Client: The target is Transmembrane protein 256, with this sequence: MDSLRAVYRFVSWPVTRVVEKTIEVPTKSSGGGYAKLAGVLGATAIAALAYSAHGKNAEKSEERRHTFKSGADIHILHSLALLGVRSSRFPQLTASLLLTGTILFSGTCYYTALSNDNRFVRIAPIGGVTLILAWLSFAL

The starting minibinder is: HVSDEEYMRILAIFIKPFIEALREADRQGRGITLFEVFNYMMADPETAAAFQRFLQYADEQAERARQQ

Structure prediction before any mutation:
């Protein structure tokens, strides 16, 4: 019975049922807020990536454009990671590490690239370690 | 001065107390905040020393960037 039911569901699965199943996210009490936050973070990351490709950013030195792009890449990657936070055994901690690390790393990249002010570049490595710990918290 | 290899070694020093902090929270059946994890990690003298070396690395990396 279990084998036949599994095969039946796999081969008879309509596209609309797949979409409904993937849209209906099962939540352990606190997962919904992280998705909204990931959406905001992801949308702002896409805006930053668009700026990096066009506009006044194209008039800056290659070094400044590269720094800004690095920040935007980390920003979008960890917006996606925030969608998976409910899989962490410590969702609040993992979310805090992702957010703090992203702000420290990408925020520093953006500030340094846009202001041409290197005074705060030491904060970027601190953000990087924070993000490493965020990923470790998923593995525990 | 802190080299890139020493930076990776310093990162490795952080892993163990971070894991221990999370395992202790799990044993207590509770969550843990970022602030509580940081305080737990800094209570270990080797980890606190590694954090100071890491801050030195970050300062040296910033200094190299200013000189380019």
């Amino acid at each position: 019975m279990d084998s036949l039911r599994a095969v039946y569901r796999f081969v008879s699965w309509p596209v609309t049922r797949v979409v409904e199943k993937t849209i209906e996210v099962p939540t352990k009490s606190s997962g919904g807020g992280y998705a909204k936050l990931a959406g905001v973070l992801g949308a702002t990351a896409i805006a930053a990536l668009a700026y990096s490709a066009h506009g006044k950013n194209a008039e800056k030195s290659e070094e400044r454009r590269h720094t800004f792009k690095s920040g935007a890449d980390i920003h979008i990657l960890h917006s996606l990671a925030l969608l998976g936070v409910r899989s962490s055994r410590f969702p609040q901690l993992t979310a805090s590490l992702l957010l703090t690390g992203t702000i420290l790393f990408s925020g520093t990249c953006y500030y340094t690239a846009l202001s041409n002010d290197n005074r705060f570049v030491r904060i970027a490595p601190i953000g990087g370690v924070t993000l490493i710990l965020a990923w470790l918290s998923f593995a525990l | 001065h802190v080299s890139d290899e020493e930076y990776m070694r310093i990162l490795a020093i952080f892993i163990k107390p971070f894991i221990e902090a999370l395992r202790e929270a799990d044993r207590q059946g509770r969550g843990i905040t970022l602030f509580e994890v940081f305080n737990y990690m800094m209570a270990d003298p080797e980890t606190a020393a590694a954090f100071q070396r890491f801050l030195q690395y970050a300062d040296e990396q910033a200094e190299r960037a200013r000189q380019q």

Consultant: Every structure and binding outcome here is predicted, and none is measured.

Client: The first design changes aspartate 26 to arginine, leucine 55 to glutamate and alanine 65 to leucine. What happens?

Consultant: Computed binding goes up, making this the parent, the design that further edits build on. In the binder's third helix, Glu55 trades leucine's contact with target Ile126 for hydrogen bonds to target Ser3 and the Leu4 backbone, while Leu65 reaches target Val121. In the first helix, Arg26 rests against target Arg89, replacing a salt bridge with like charges. The gains may outweigh that repulsion, but the edits can't be separated.

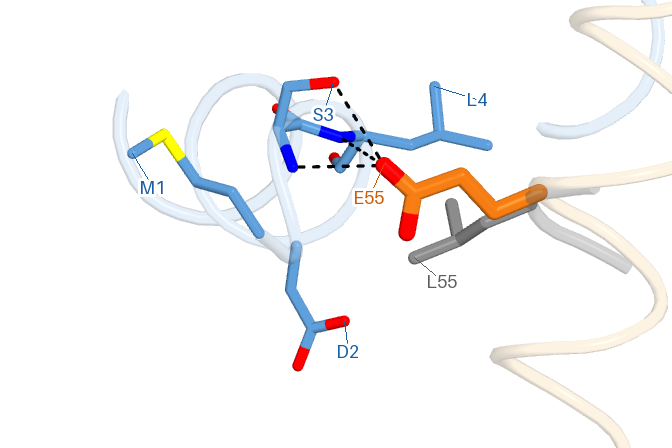
Leucine 55 to glutamate near target Ser3 and Leu4, with the old binder laid onto the new pose, the old side chain gray, the new one orange and target residues blue. Each close-up shows one of several predicted models, with close polar atoms joined by dashes; the text follows the consensus of the predictions, so the two can differ.

Client: What about leucine 22 to tyrosine with phenylalanine 38 to tyrosine?

Consultant: The modelled interface deteriorates, so the parent stays. Binder Tyr22 keeps leucine's contacts with target Phe90, Ser137 and Leu140 but loses Leu93. On the second helix, Tyr38 holds target Tyr8 and Arg9 but loses Arg5. A bigger, more polar side chain may fit poorly in the mostly greasy site around position 22.

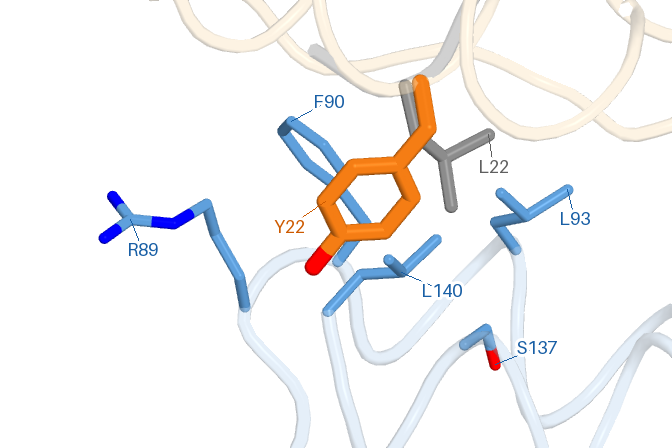
Leucine 22 to tyrosine among target Phe90, Leu93, Ser137 and Leu140.

Client: And arginine 26 to serine with glutamate 55 to tryptophan?

Consultant: That pair is expected to reduce affinity and is dropped. Binder Ser26 replaces the like-charge pairing with a hydrogen bond to target Arg89, which looks favorable. However, Trp55 lies against target Ile126, giving up the hydrogen bonds to Ser3 and Leu4, and binder Phe38 leaves target Arg5, Tyr8 and Arg9. Those losses plausibly dominate.

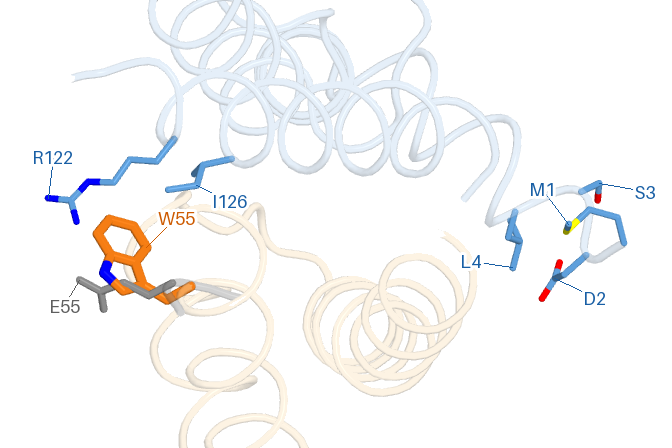
Glutamate 55 to tryptophan, with target Ser3, Leu4 and Ile126.

Client: How does tyrosine 7 to leucine with phenylalanine 35 to valine fare?

Consultant: It is predicted to stabilize the complex and becomes the parent. Binder Phe35 has no steady partner, whereas the compact Val35 sits against target Trp13 and Thr16. Its neighbors Thr33 and Leu34 gain target Thr16 and Thr100 respectively. Position 7 loses its contact with target Val129, so the benefit may come from better seating of the second helix.

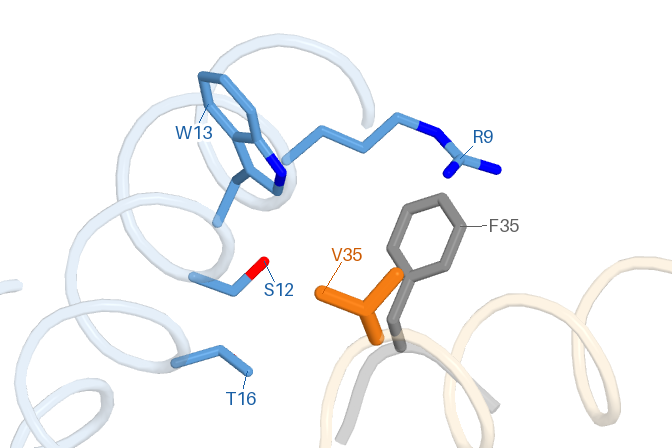
Phenylalanine 35 to valine beside target Trp13 and Thr16.

Client: Next come alanine 25 to valine, valine 35 to glutamine and phenylalanine 54 to alanine.

Consultant: Computed binding goes down sharply, and the parent stands. No reliable pose emerges, so only the old contacts offer clues. Binder Ala25 meets target Phe90, Val35 meets target Trp13 and Thr16, and Phe54 spans target Leu4, Pro125, Ile126 and Val129. Removing that ring could leave a hydrophobic gap, though either other edit may contribute.

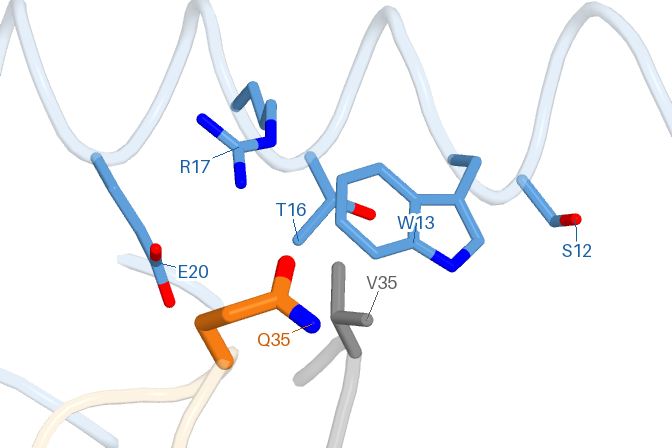
Valine 35 to glutamine, with target Ser12, Trp13 and Thr16.

Client: What of phenylalanine 54 to methionine, glutamate 55 to aspartate and leucine 65 to phenylalanine?

Consultant: Together they are predicted to be harmful, and none is kept. Binder Met54 retains target Pro125 and Ile126 but loses Leu4 and Val129, suggesting that a flexible chain covers this patch less well than a ring. The shorter Asp55 bonds to the backbone of target Met1 and Leu4 but lacks the salt bridge to target Arg122 that Glu55 makes in this parent. Position 65 moves from target Val121 to Asn118.

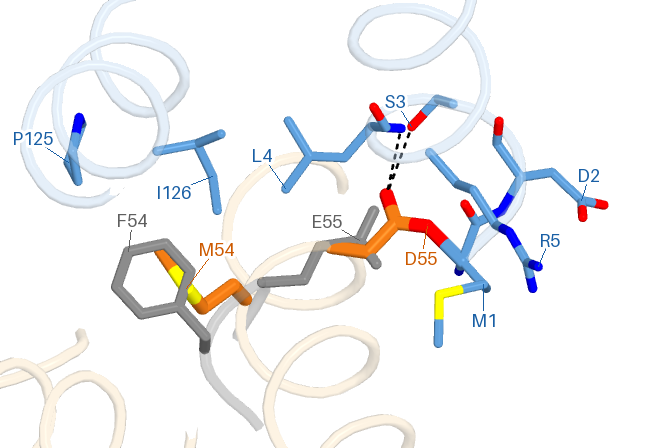
Glutamate 55 to aspartate and phenylalanine 54 to methionine, near target Met1, Leu4, Pro125 and Ile126.

Client: Suppose the edits are phenylalanine 18 to glutamine and aspartate 59 to leucine.

Consultant: They are expected to reduce affinity greatly, leaving the parent unchanged. The binder can't be placed with confidence. In the parent, Phe18 lies against target Leu97, Leu133, Ser137 and Leu140, and Asp59 forms a salt bridge with target Arg122. Both replacements seem mismatched: a polar amide facing leucines, and a hydrocarbon facing a charge.

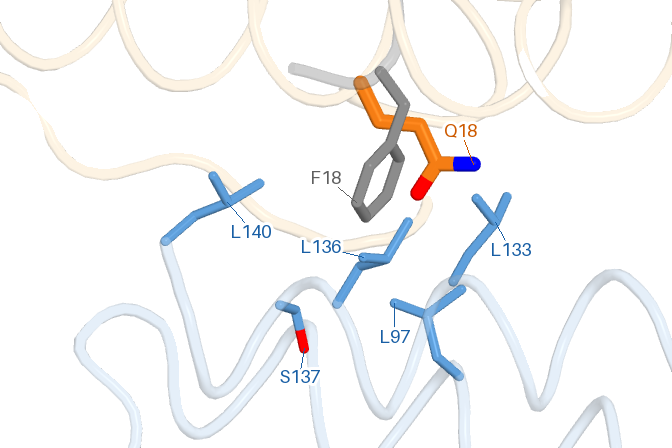
Phenylalanine 18 to glutamine, laid onto the parent's pose near target Leu97, Leu133 and Leu140.

Client: How about leucine 11 to methionine, leucine 34 to arginine and valine 35 to leucine?

Consultant: The modelled interface deteriorates badly, and the design is set aside. Binder Met11 adds target Ile132, but Leu35 loses valine's hold on target Trp13 and Thr16. Arg34 hydrogen-bonds to target Ser96 and Thr100 while losing Ser12 and Leu93. Those bonds may not repay the cost of taking a charge out of water.

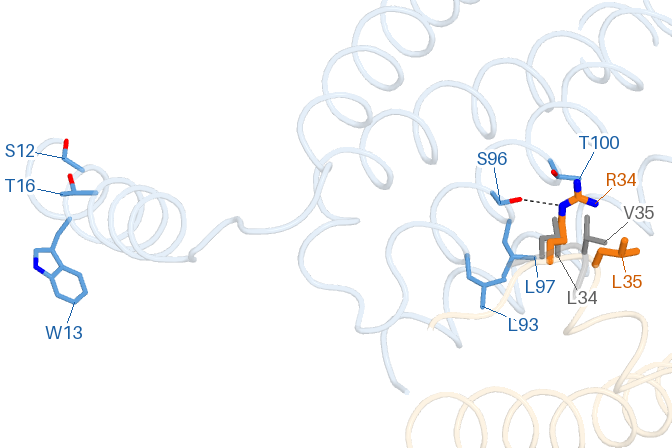
Leucine 34 to arginine and valine 35 to leucine, with target Trp13, Thr16, Ser96 and Thr100.

Client: And arginine 26 to leucine with leucine 34 to alanine?

Consultant: This design is predicted to destabilize the complex severely, so the parent remains. Binder Leu26 touches target Phe90 but gives up arginine's contact with Arg89 and its hydrogen bond, in this parent, to the Leu140 backbone. Binder Ile19, Leu22 and Ala25 also lose contacts, suggesting a loosened first helix. Ala34 gains a backbone hydrogen bond to target Ser96 but loses Ser12, Leu93 and Thr100. Neither edit can be blamed alone.

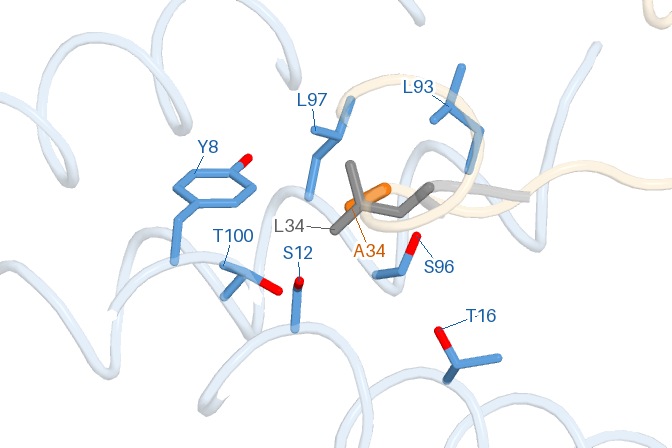
Leucine 34 to alanine near target Leu93, Ser96 and Leu97.

Client: What do phenylalanine 18 to tyrosine and leucine 34 to isoleucine do?

Consultant: They are expected to enhance affinity, and both enter the parent. Binder Tyr18 keeps a ring against target Leu97, Leu133 and Leu140, dropping Ser137 but adding a hydrogen bond to the Leu133 backbone. Ile34 exchanges target Leu93 for Tyr8. Tyrosine may suit its site because it adds a polar anchor while preserving hydrophobic surface.

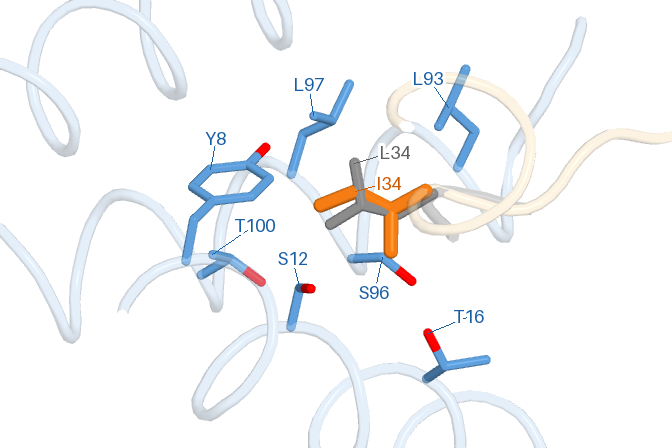
Leucine 34 to isoleucine among target Tyr8, Ser12, Ser96, Leu97 and Thr100.

Client: Then isoleucine 34 to valine with glutamate 55 to aspartate?

Consultant: Computed binding drops steeply, and neither edit is retained. Each side chain loses just one carbon, yet the second helix's contacts rearrange. Binder Val34 keeps target Leu97 but otherwise switches to Val11, Glu20 and Leu93, while binder Val35 loses target Trp13 and Phe38 loses target Arg5 and Arg9. Asp55 leaves target Leu4 for Ser3 and a salt bridge with Arg122, which apparently doesn't compensate.

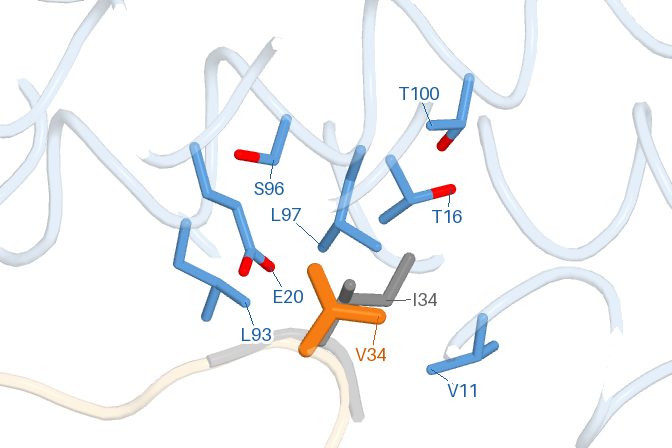
Isoleucine 34 to valine, with target Val11, Glu20, Leu93 and Leu97.

Client: What follows from tyrosine 18 to phenylalanine and glutamate 55 to leucine?

Consultant: These reversions are predicted to be harmful, so the parent holds. Binder Phe18 gains target Leu136 and Ser137 but can't hydrogen-bond to Leu133. Leu55 only grazes target Ile126 and loses the bond to Leu4. Binder Ile34 also sheds contacts. The result is consistent with those bonds to the target's backbone being useful.

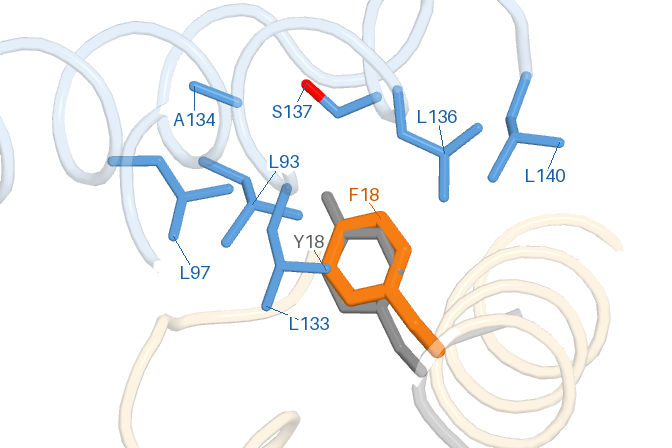
Tyrosine 18 to phenylalanine beside target Leu97, Leu133, Leu136 and Leu140.

Client: Take isoleucine 34 to methionine, valine 37 to serine and glutamate 55 to lysine.

Consultant: Here the modelled interface deteriorates greatly, and the parent is kept. The binder shifts, with Met34 exchanging target Tyr8 and Ser12 for Thr16 and Leu93. Small, polar Ser37 hardly reaches target Leu93, which valine rests against, and Lys55 finds no lasting partner to replace target Leu4. Binder Tyr18, Val35 and Phe38 lose contacts too, so the damage looks widespread.

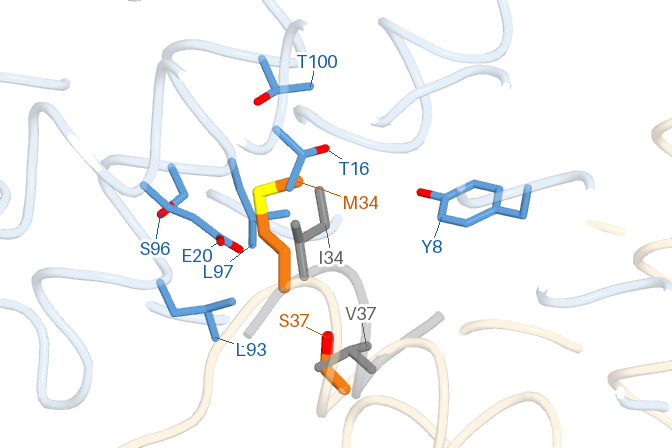
Isoleucine 34 to methionine and valine 37 to serine, near target Thr16, Leu93 and Leu97.

Client: What about tyrosine 18 to arginine with arginine 30 to methionine?

Consultant: The pair is predicted to destabilize the complex strongly and is discarded. There is no trustworthy pose to inspect. Binder Arg30, in a loop, only brushes target Phe90 in the parent, so the likelier cause is a charge replacing the ring among target Leu97, Leu133 and Leu140.

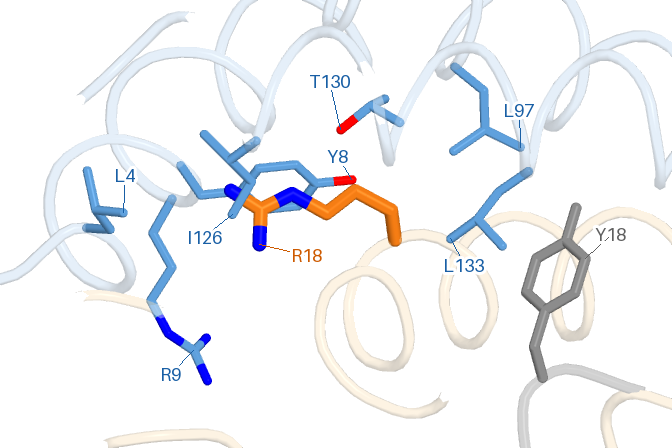
Tyrosine 18 to arginine, laid onto the parent's pose, with target Tyr8, Leu97 and Leu133.

Client: And isoleucine 34 to alanine, asparagine 39 to aspartate and leucine 65 to glutamine?

Consultant: The modelled interface improves, giving a new parent. Binder Asp39 turns a hydrogen bond with target Arg9 into a salt bridge. Ala34 covers less than isoleucine, but keeps target Leu97 and bonds through its own backbone to target Tyr8. Binder Thr33, Val35 and Met41 gain target Thr16, Ser12 and Leu133 respectively, perhaps reflecting a closer fit. Position 65 goes from no steady contact to skimming the target. Ala34 also appears in the unfavorable design with Leu26, so its surroundings seem to matter.

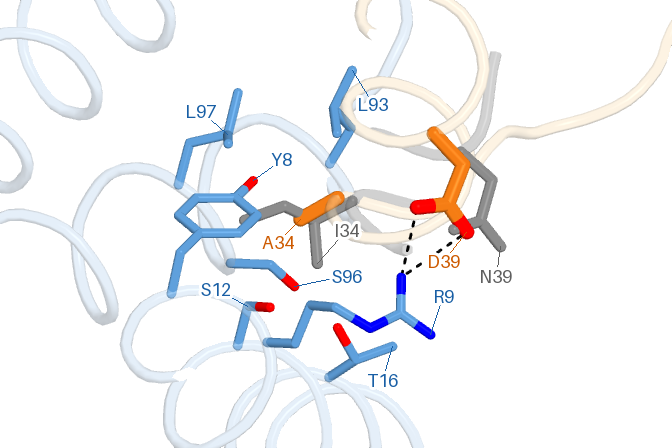
Isoleucine 34 to alanine and asparagine 39 to aspartate, with target Tyr8, Arg9 and Leu97.

Client: How do leucine 11 to glutamine, leucine 22 to isoleucine and phenylalanine 51 to serine fare?

Consultant: Computed binding goes far down, and the parent stays. Binder Gln11 still touches target Val129, but Ile22 loses target Leu93 and Ser137. Ser51 swaps the ring's contacts with target Leu4, Arg5 and Ile126 for a hydrogen bond to Asp2, and binder Glu55 loses its bond to target Leu4. Lost hydrophobic packing is a plausible cause.

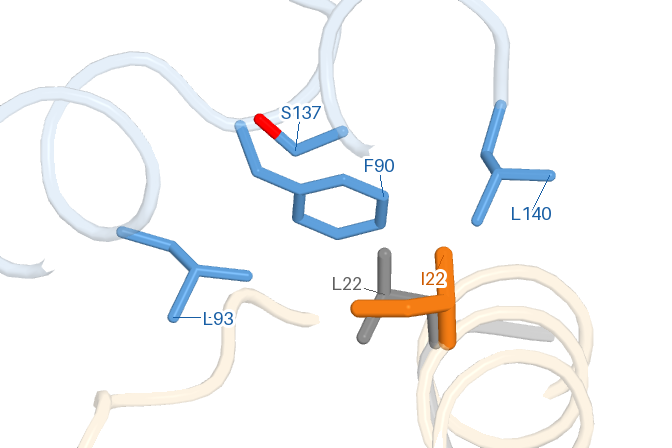
Leucine 22 to isoleucine among target Phe90, Leu93, Ser137 and Leu140.

Client: Which design is best overall?

Consultant: The current parent, which differs from the start by carrying Leu7, Tyr18, Arg26, Ala34, Val35, Asp39, Glu55 and Gln65. Its computed binding is far better, and its interface is predicted with confidence. Its sequence is: HVSDEELMRILAIFIKPYIEALREARRQGRGITAVEVFDYMMADPETAAAFQRFEQYADEQAERQRQQ

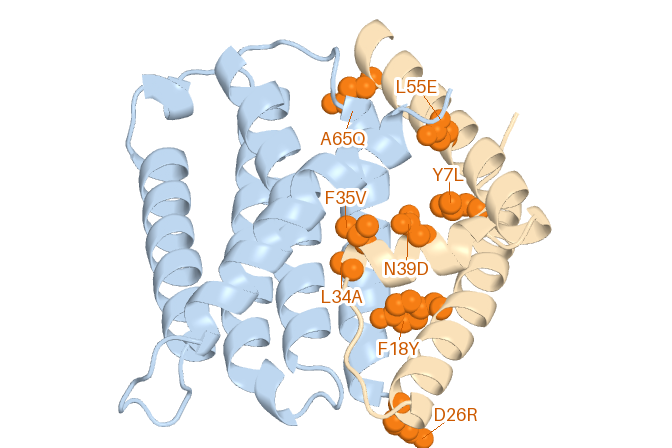
The whole final complex, with the target pale blue, the binder pale orange and side chains that differ from the start as orange spheres.

Client: So what does this target want from a binder?

Consultant: The predictions favor a hydrophobic core with polar anchors, though grouped edits make each preference an inference. On the first helix, they favor an aromatic ring at 18, preferably tyrosine for the target's Leu133 backbone, and leucine at 22 against target Phe90 and Leu93. Arginine does well at 26 despite target Arg89 nearby.

On the second helix, they favor valine at 35 and 37, against target Trp13 and Leu93, phenylalanine at 38, and aspartate at 39 facing target Arg9. Position 34 accepts alanine, leucine or isoleucine depending on context, with no simple size rule. On the third, they favor phenylalanines at 51 and 54 over target Leu4 and Ile126, glutamate at 55 for the target's Leu4 backbone, and aspartate at 59 for target Arg122.

They argue against glutamine or arginine at 18, arginine at 34, larger residues at 35, removing the rings at 51 or 54, and replacing Glu55, even with aspartate.